A phenylalanine sits in a loop of the Ig-like domain of human Obscurin-like protein 1, right beside an aspartate. This pairing of an aromatic ring and a negative charge marks the site for a 78-residue helical minibinder. All structures and binding changes described here are a computational model's predictions, not laboratory observations.

Target sequence: PPVHIVDPREHVFVHAITSECVMLACEVDREDAPVRWYKDGQEVEESDFVVLENEGPHRRLVLPATQPSDGGEFQCVAGDECAYFTVTIT

Starting binder: SLAGEIRRNKNIIRELAAQMAPLINKMKAYMGTGSDAEALPGMSPADKKEYKRLKREYKKALKEWFRVVRADEALERQ

Folding the sequences together gives this model.
């Protein structure tokens, strides 16, 4: 059966200051459903400083200490559904 | 109280994030624009030791940060 994104249901806008920790979170309706994260149209690669977590129905992308270049348009894609985040780091 | 617990968790989350930021900045200073795999061969033994210490402290703080975030989210849903 198709997966649905339960939350967020609307475009999310995040403002943070350099060095602050930013978390983008999606909740899906199936705990076994994978997601893909994109930044500015490119799939996000996990690193020590860009951390992806799946926990139960929750899918999280964490930027523990942000810089202005970390800002951009992020997407969480689950099946045919997409959640959108606009992140601005100053 | 529930509100008190949430406030305590939010303070812990903020403190852990504040702890992680300088650790990350110091780690990035060792790596430059590359990865630690690319940078480590060029580091002195002293620099390697310090970098590994920083990474260990960072990972410990990050693990605890996630633990508290998950616990707080569960409380907020009640």
């Amino acid at each position: 059966p198709p997966v649905h994104i339960v939350d967020p249901r609307e475009h999310v806008f995040v403002h943070a200051i350099t060095s602050e920790c930013v978390m983008l979170a999606c909740e899906v309706d199936r705990e076994d459903a994978p997601v893909r994260w994109y930044k500015d149209g490119q799939e996000v690669e996990e690193s020590d400083f860009v951390v992806l977590e799946n926990e139960g129905p929750h899918r999280r992308l964490v930027l523990p200490a942000t810089q202005p270049s970390d800002g951009g348009e992020f997407q969480c894609v689950a099946g045919d559904e997409c959640a959108y985040f606009t992140v601005t780091i100053t | 109280s529930l509100a008190g617990e949430i406030r305590r968790n939010k303070n812990i989350i903020r403190e852990l994030a504040a702890q992680m930021a300088p650790l990350i900045n110091k780690m990035k200073a060792y790596m430059g624009t590359g990865s630690d795999a690319e940078a480590l061969p060029g580091m002195s033994p002293a620099d390697k030791k310090e970098y590994k210490r920083l990474k260990r402290e960072y990972k410990k703080a990050l693990k605890e940060w996630f633990r508290v975030v998950r616990a707080d989210e569960a409380l907020e849903r009640q």

That phenylalanine is the target's F49, and the binder's first helix surrounds it with I24, M27, K28 and M31. The binder's third helix runs from the target's D48, across nonpolar strand residues, to a polar patch formed by the target's E53, E55, H58 and R60. Every substitution below is in the binder, and each design is compared with the baseline, the best design up to that point.

What does E73D do in the third helix? Predicted affinity stays about the same, so the baseline is kept. The shorter aspartate preserves the salt bridge to the target's R60 and touches its H58, but also lies near the negative charge of its E55. These effects may offset one another.

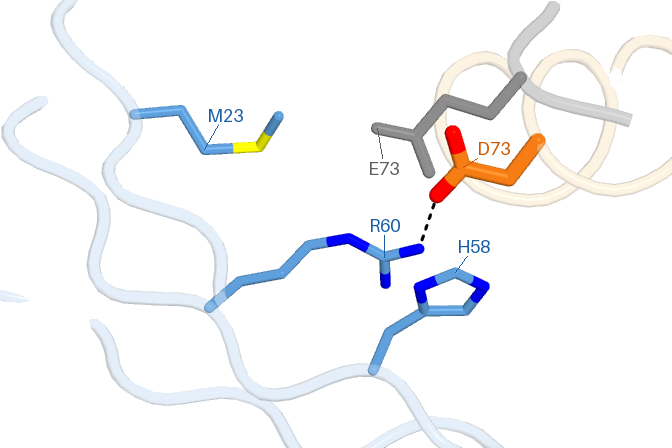
E73D is shown with the target's M23, H58 and R60, with the old side chain in gray, the new one in orange and target residues in blue. Throughout, dashed lines are the polar contacts of just the one model drawn; only those that persist from model to model count as bonds in the text.

How does K28R+M31L fare in the first helix? The pair is predicted to strengthen binding and becomes the baseline. Both positions rest against the target's F49 before and after. Arginine, with its broad array of hydrogen-bond donors, also bonds to the target's Q67 and the backbone of A65, while leucine offers the ring a branched, less flexible surface than methionine. The binder's M20 loses contact with the target's P64. Either substitution could explain the gain, and this design alone cannot separate them.

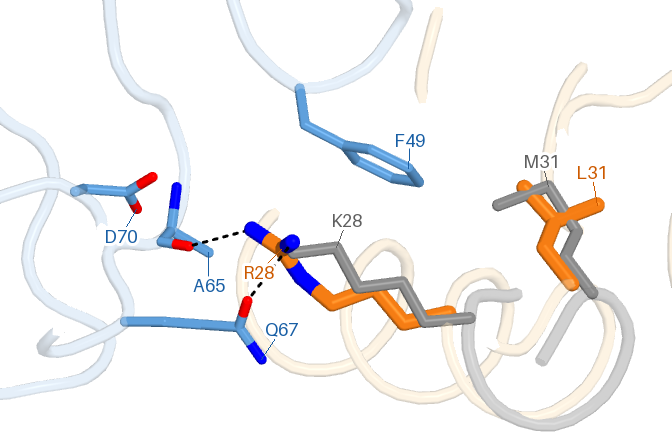
K28R+M31L is shown with the target's F49, A65, Q67 and D70.

What happens when I24V removes one carbon from a first-helix side chain? The modelled interaction gets slightly stronger, and valine is carried forward. It keeps isoleucine's contacts with the target's F49 and A65 but gives up P64, which the binder's M20 now touches again. A smaller side chain may let this part of the helix settle more comfortably against the loops.

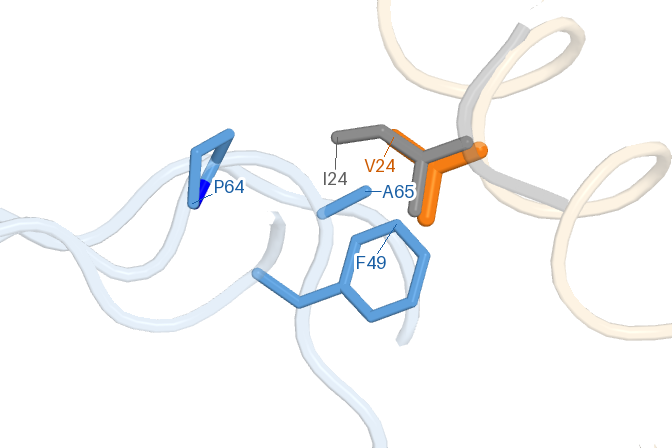
I24V appears beside the target's F49, P64 and A65.

Does D36E, in the second helix, make a difference? It ranks about the same and is not kept. Either acid sits near the target's D48, so the extra length leaves the pairing of like charges in place. Elsewhere, the binder's R28 trades its hydrogen bond to the target's Q67 for a salt bridge with D70, with no evident net benefit.

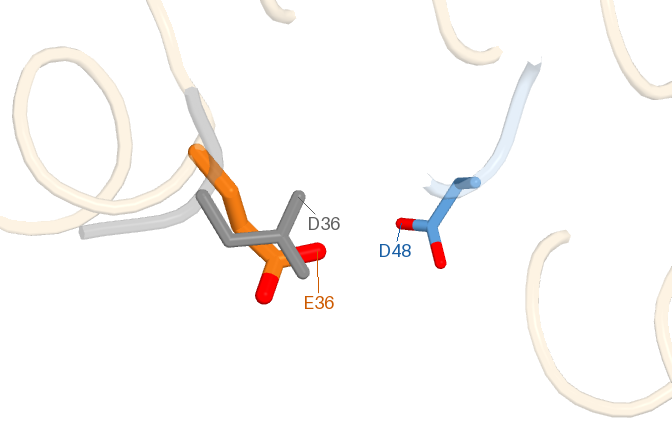
D36E is drawn with the target's D48.

What if R28K restores the original lysine? Predicted binding is essentially unchanged, and the baseline retains arginine. Lysine still lies against the target's F49 but makes neither hydrogen bond to A65 or Q67. Those bonds therefore seem to add little, which points to M31L as the likelier source of the earlier paired gain.

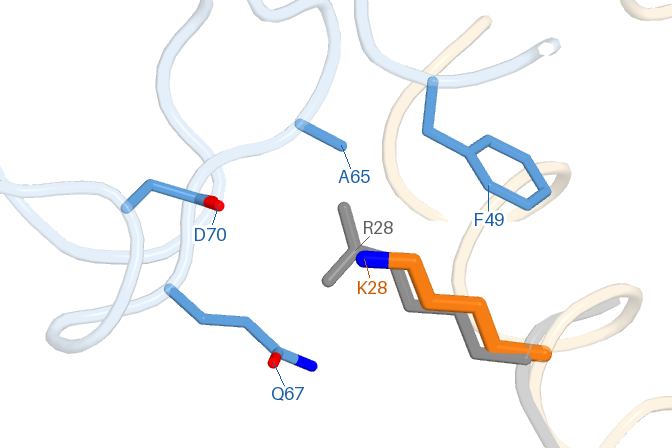
R28K is shown with the target's F49, A65, Q67 and D70.

How does the third helix take E73V? The substitution is expected to help slightly, and it joins the baseline. The glutamate it replaces forms a salt bridge with the target's R60 but also sits near the target's acidic E55. Valine drops both interactions and leans on the target's H58, while the binder's L62 gains contact with the target's P64. A small nonpolar group may suit this mixed-charge patch better than an acid, which must shed water to pair up.

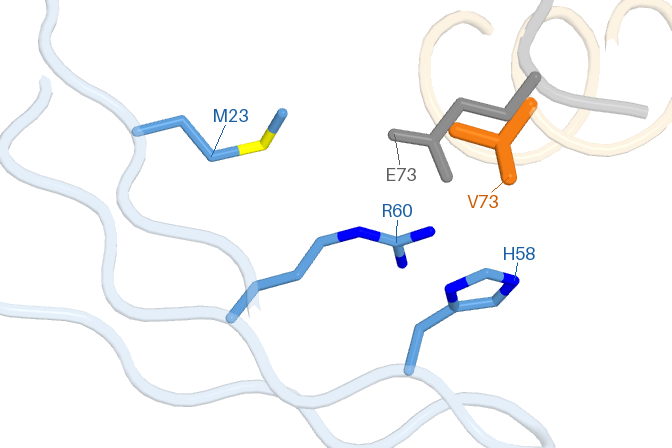
E73V appears with the target's M23, H58 and R60.

What comes of N25F in the first helix? The ranking hardly moves, and asparagine stays. Its hydrogen bond to the target's S19 disappears in this design, and the phenylalanine finds no lasting partner. The binder's R28 also loses its bond to the backbone of the target's A65. Neither bond appears essential.

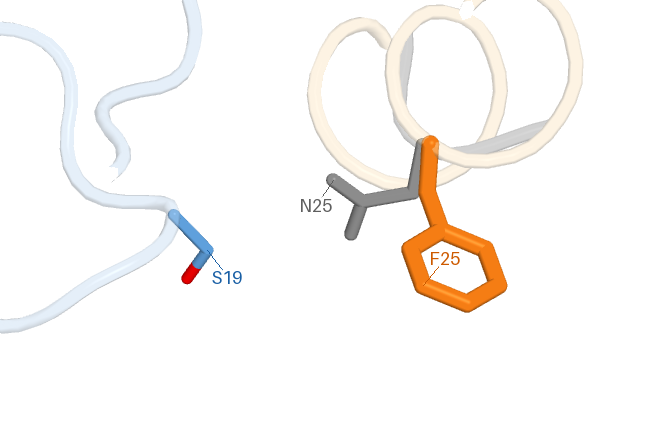
N25F is drawn with the target's S19.

And V24W, one residue earlier? Predicted affinity falls sharply, so valine remains. Where valine fits against the target's F49 and A65, tryptophan's double ring is probably too large, in keeping with valine's slight edge over isoleucine. The model cannot place this binder reliably, however, so crowding is an inference and no specific new contacts can be trusted.

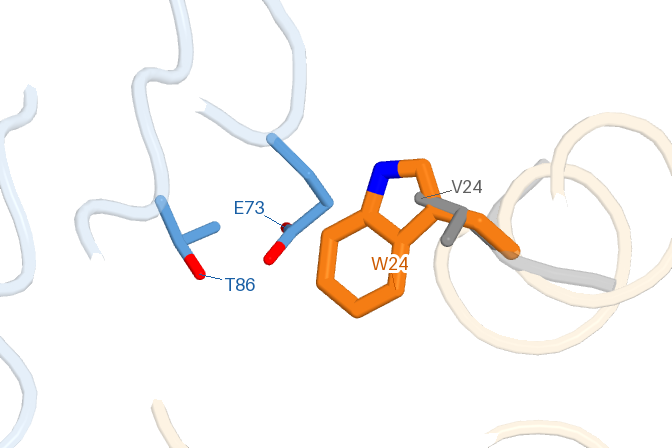
V24W is shown with the target's E73 and T86, with the old binder laid onto the new pose.

What does N25Q do? The modelled interaction is about as strong as before, and the baseline stands. Glutamine carries the same amide as asparagine on a longer arm, yet it loses the hydrogen bond to the target's S19 and forms no stable replacement. As with phenylalanine, this suggests that position 25 contributes little.

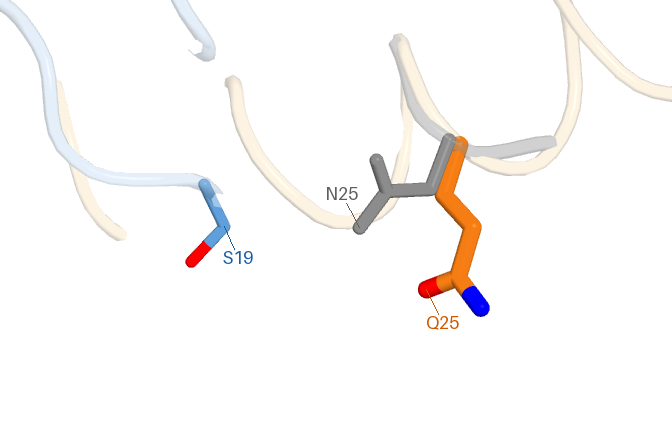
N25Q appears with the target's S19.

Where does V73D land? It ranks slightly worse, and valine is retained. Aspartate restores the salt bridge to the target's R60 at the expense of contact with H58. The binder also loses the contacts of Y58 with the target's F49 and L62 with its P64, along with a salt bridge from R77 to its E27. Both acids now trail valine, so pairing with R60 apparently does not repay the cost of putting a charge here.

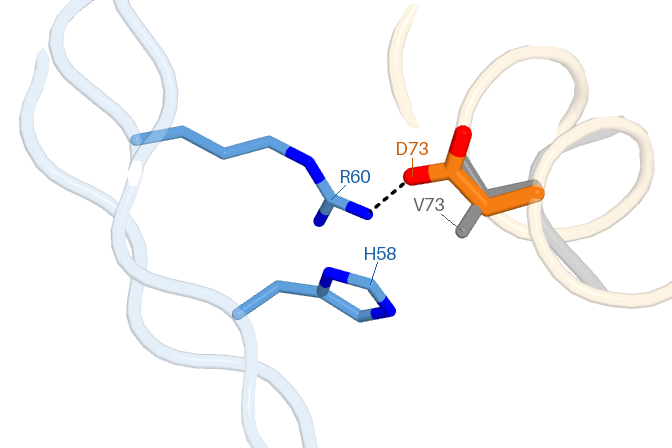
V73D is drawn with the target's H58 and R60.

What about N25Q+R70N, which spans the first and third helices? Predicted affinity holds roughly level, and neither substitution is adopted. Glutamine again lets go of the target's S19. At binder position 70, asparagine replaces arginine's salt bridge to the target's E53 with hydrogen bonds to E53 and R60, and still touches E55. Since N25Q alone is neutral, the positive charge at 70 looks dispensable.

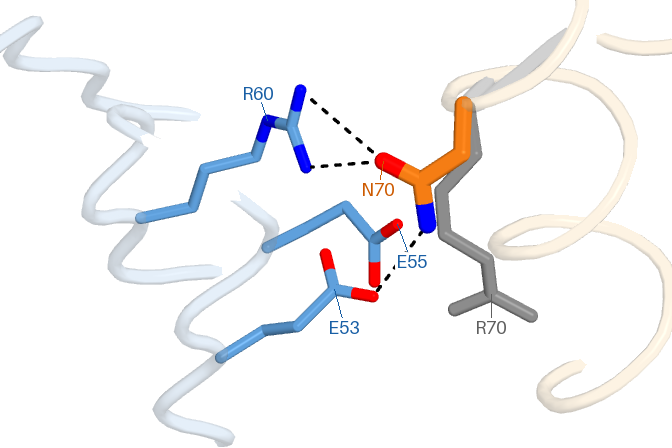
R70N is shown with the target's E53, E55 and R60.

How does the first helix respond to M27Y+R28S? The pair is predicted to weaken binding greatly and is set aside. In the baseline, both residues cover the target's F49, and arginine also bonds to its A65 and Q67. The new design has no dependable docked position. Tyrosine may crowd the ring, or serine may be too short to cover it, but the loss cannot be assigned to either alone.

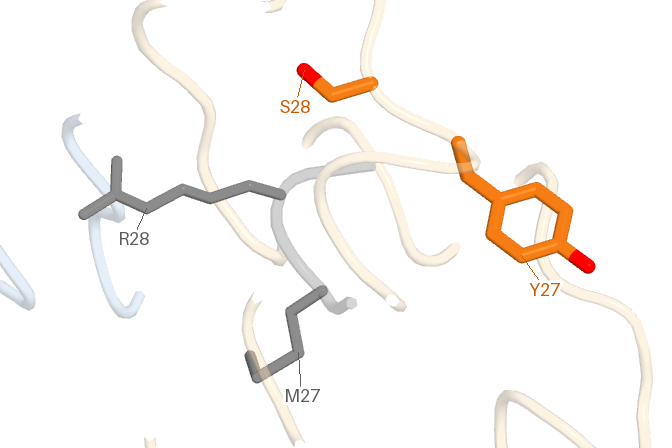
M27Y+R28S is shown with the old binder laid onto the new pose and no target residue close enough to draw.

Does R77Q, near the binder's C-terminus, change anything? It is expected neither to help nor to hurt, so arginine stays. The salt bridge to the target's E27 becomes a hydrogen bond, while contacts from the binder's N25, Y58 and L62 drop away elsewhere. A neutral polar partner seems sufficient at this end of the helix.

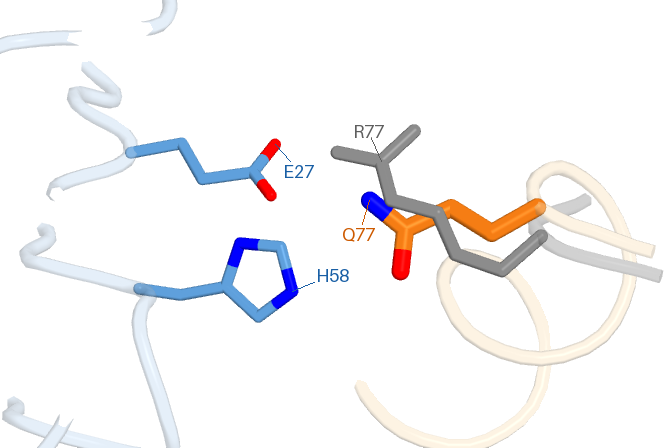
R77Q appears with the target's E27 and H58.

What is the effect of R70V in the third helix? The design ranks about level with the baseline, which is kept. Valine maintains contact with the target's E55 but cannot form the salt bridge to E53. With arginine, asparagine and valine all comparable, this position appears to need neither a charge nor a side-chain hydrogen bond.

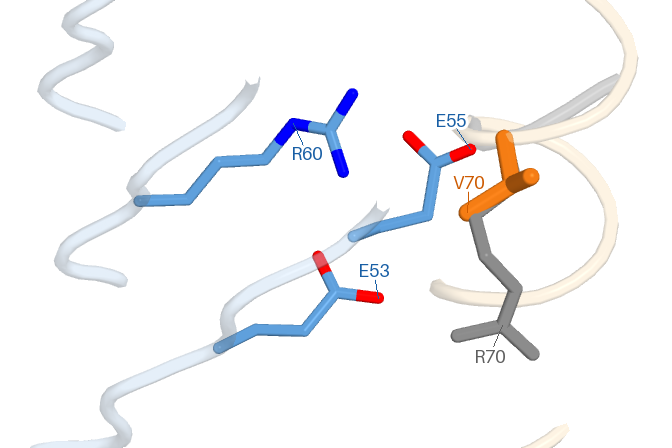
R70V is drawn with the target's E53, E55 and R60.

The best design overall carries I24V+K28R+M31L+E73V. It ranks far better than the start, and its interface is predicted with confidence.

Final binder: SLAGEIRRNKNIIRELAAQMAPLVNKMRAYLGTGSDAEALPGMSPADKKEYKRLKREYKKALKEWFRVVRADVALERQ

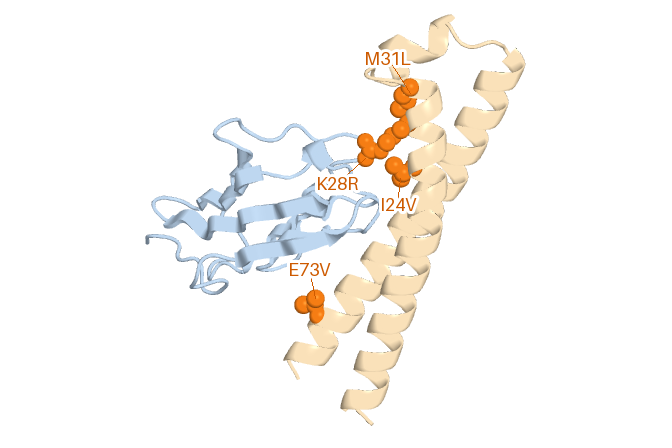
The final complex is shown with the target in pale blue, the binder in pale orange and the side chains that differ from the start as orange spheres.

The predictions favor a close-fitting, largely nonpolar cradle around the target's F49. On the binder, that means a small branched residue at 24, methionine at 27, probably leucine at 31, and a long side chain at 28, where arginine and lysine serve about equally. Along the third helix, the binder's K55 and K59 pair with the target's D48, and Y58 bonds to that residue's backbone. The binder's L62, W65, F66 and V69 cover a nonpolar surface that includes the target's P64, M23, V51 and V62. These third-helix positions are never varied, so their importance is inferred from the modelled structure alone.

At binder position 73, the predictions slightly favor valine over either acid, while positions 25, 36, 70 and 77 tolerate the substitutions tried. An extra hydrogen bond or salt bridge is thus a poor guide to predicted affinity here. The changes to avoid most are those that drastically reshape the cradle around F49: tryptophan at 24, or tyrosine at 27 combined with serine at 28.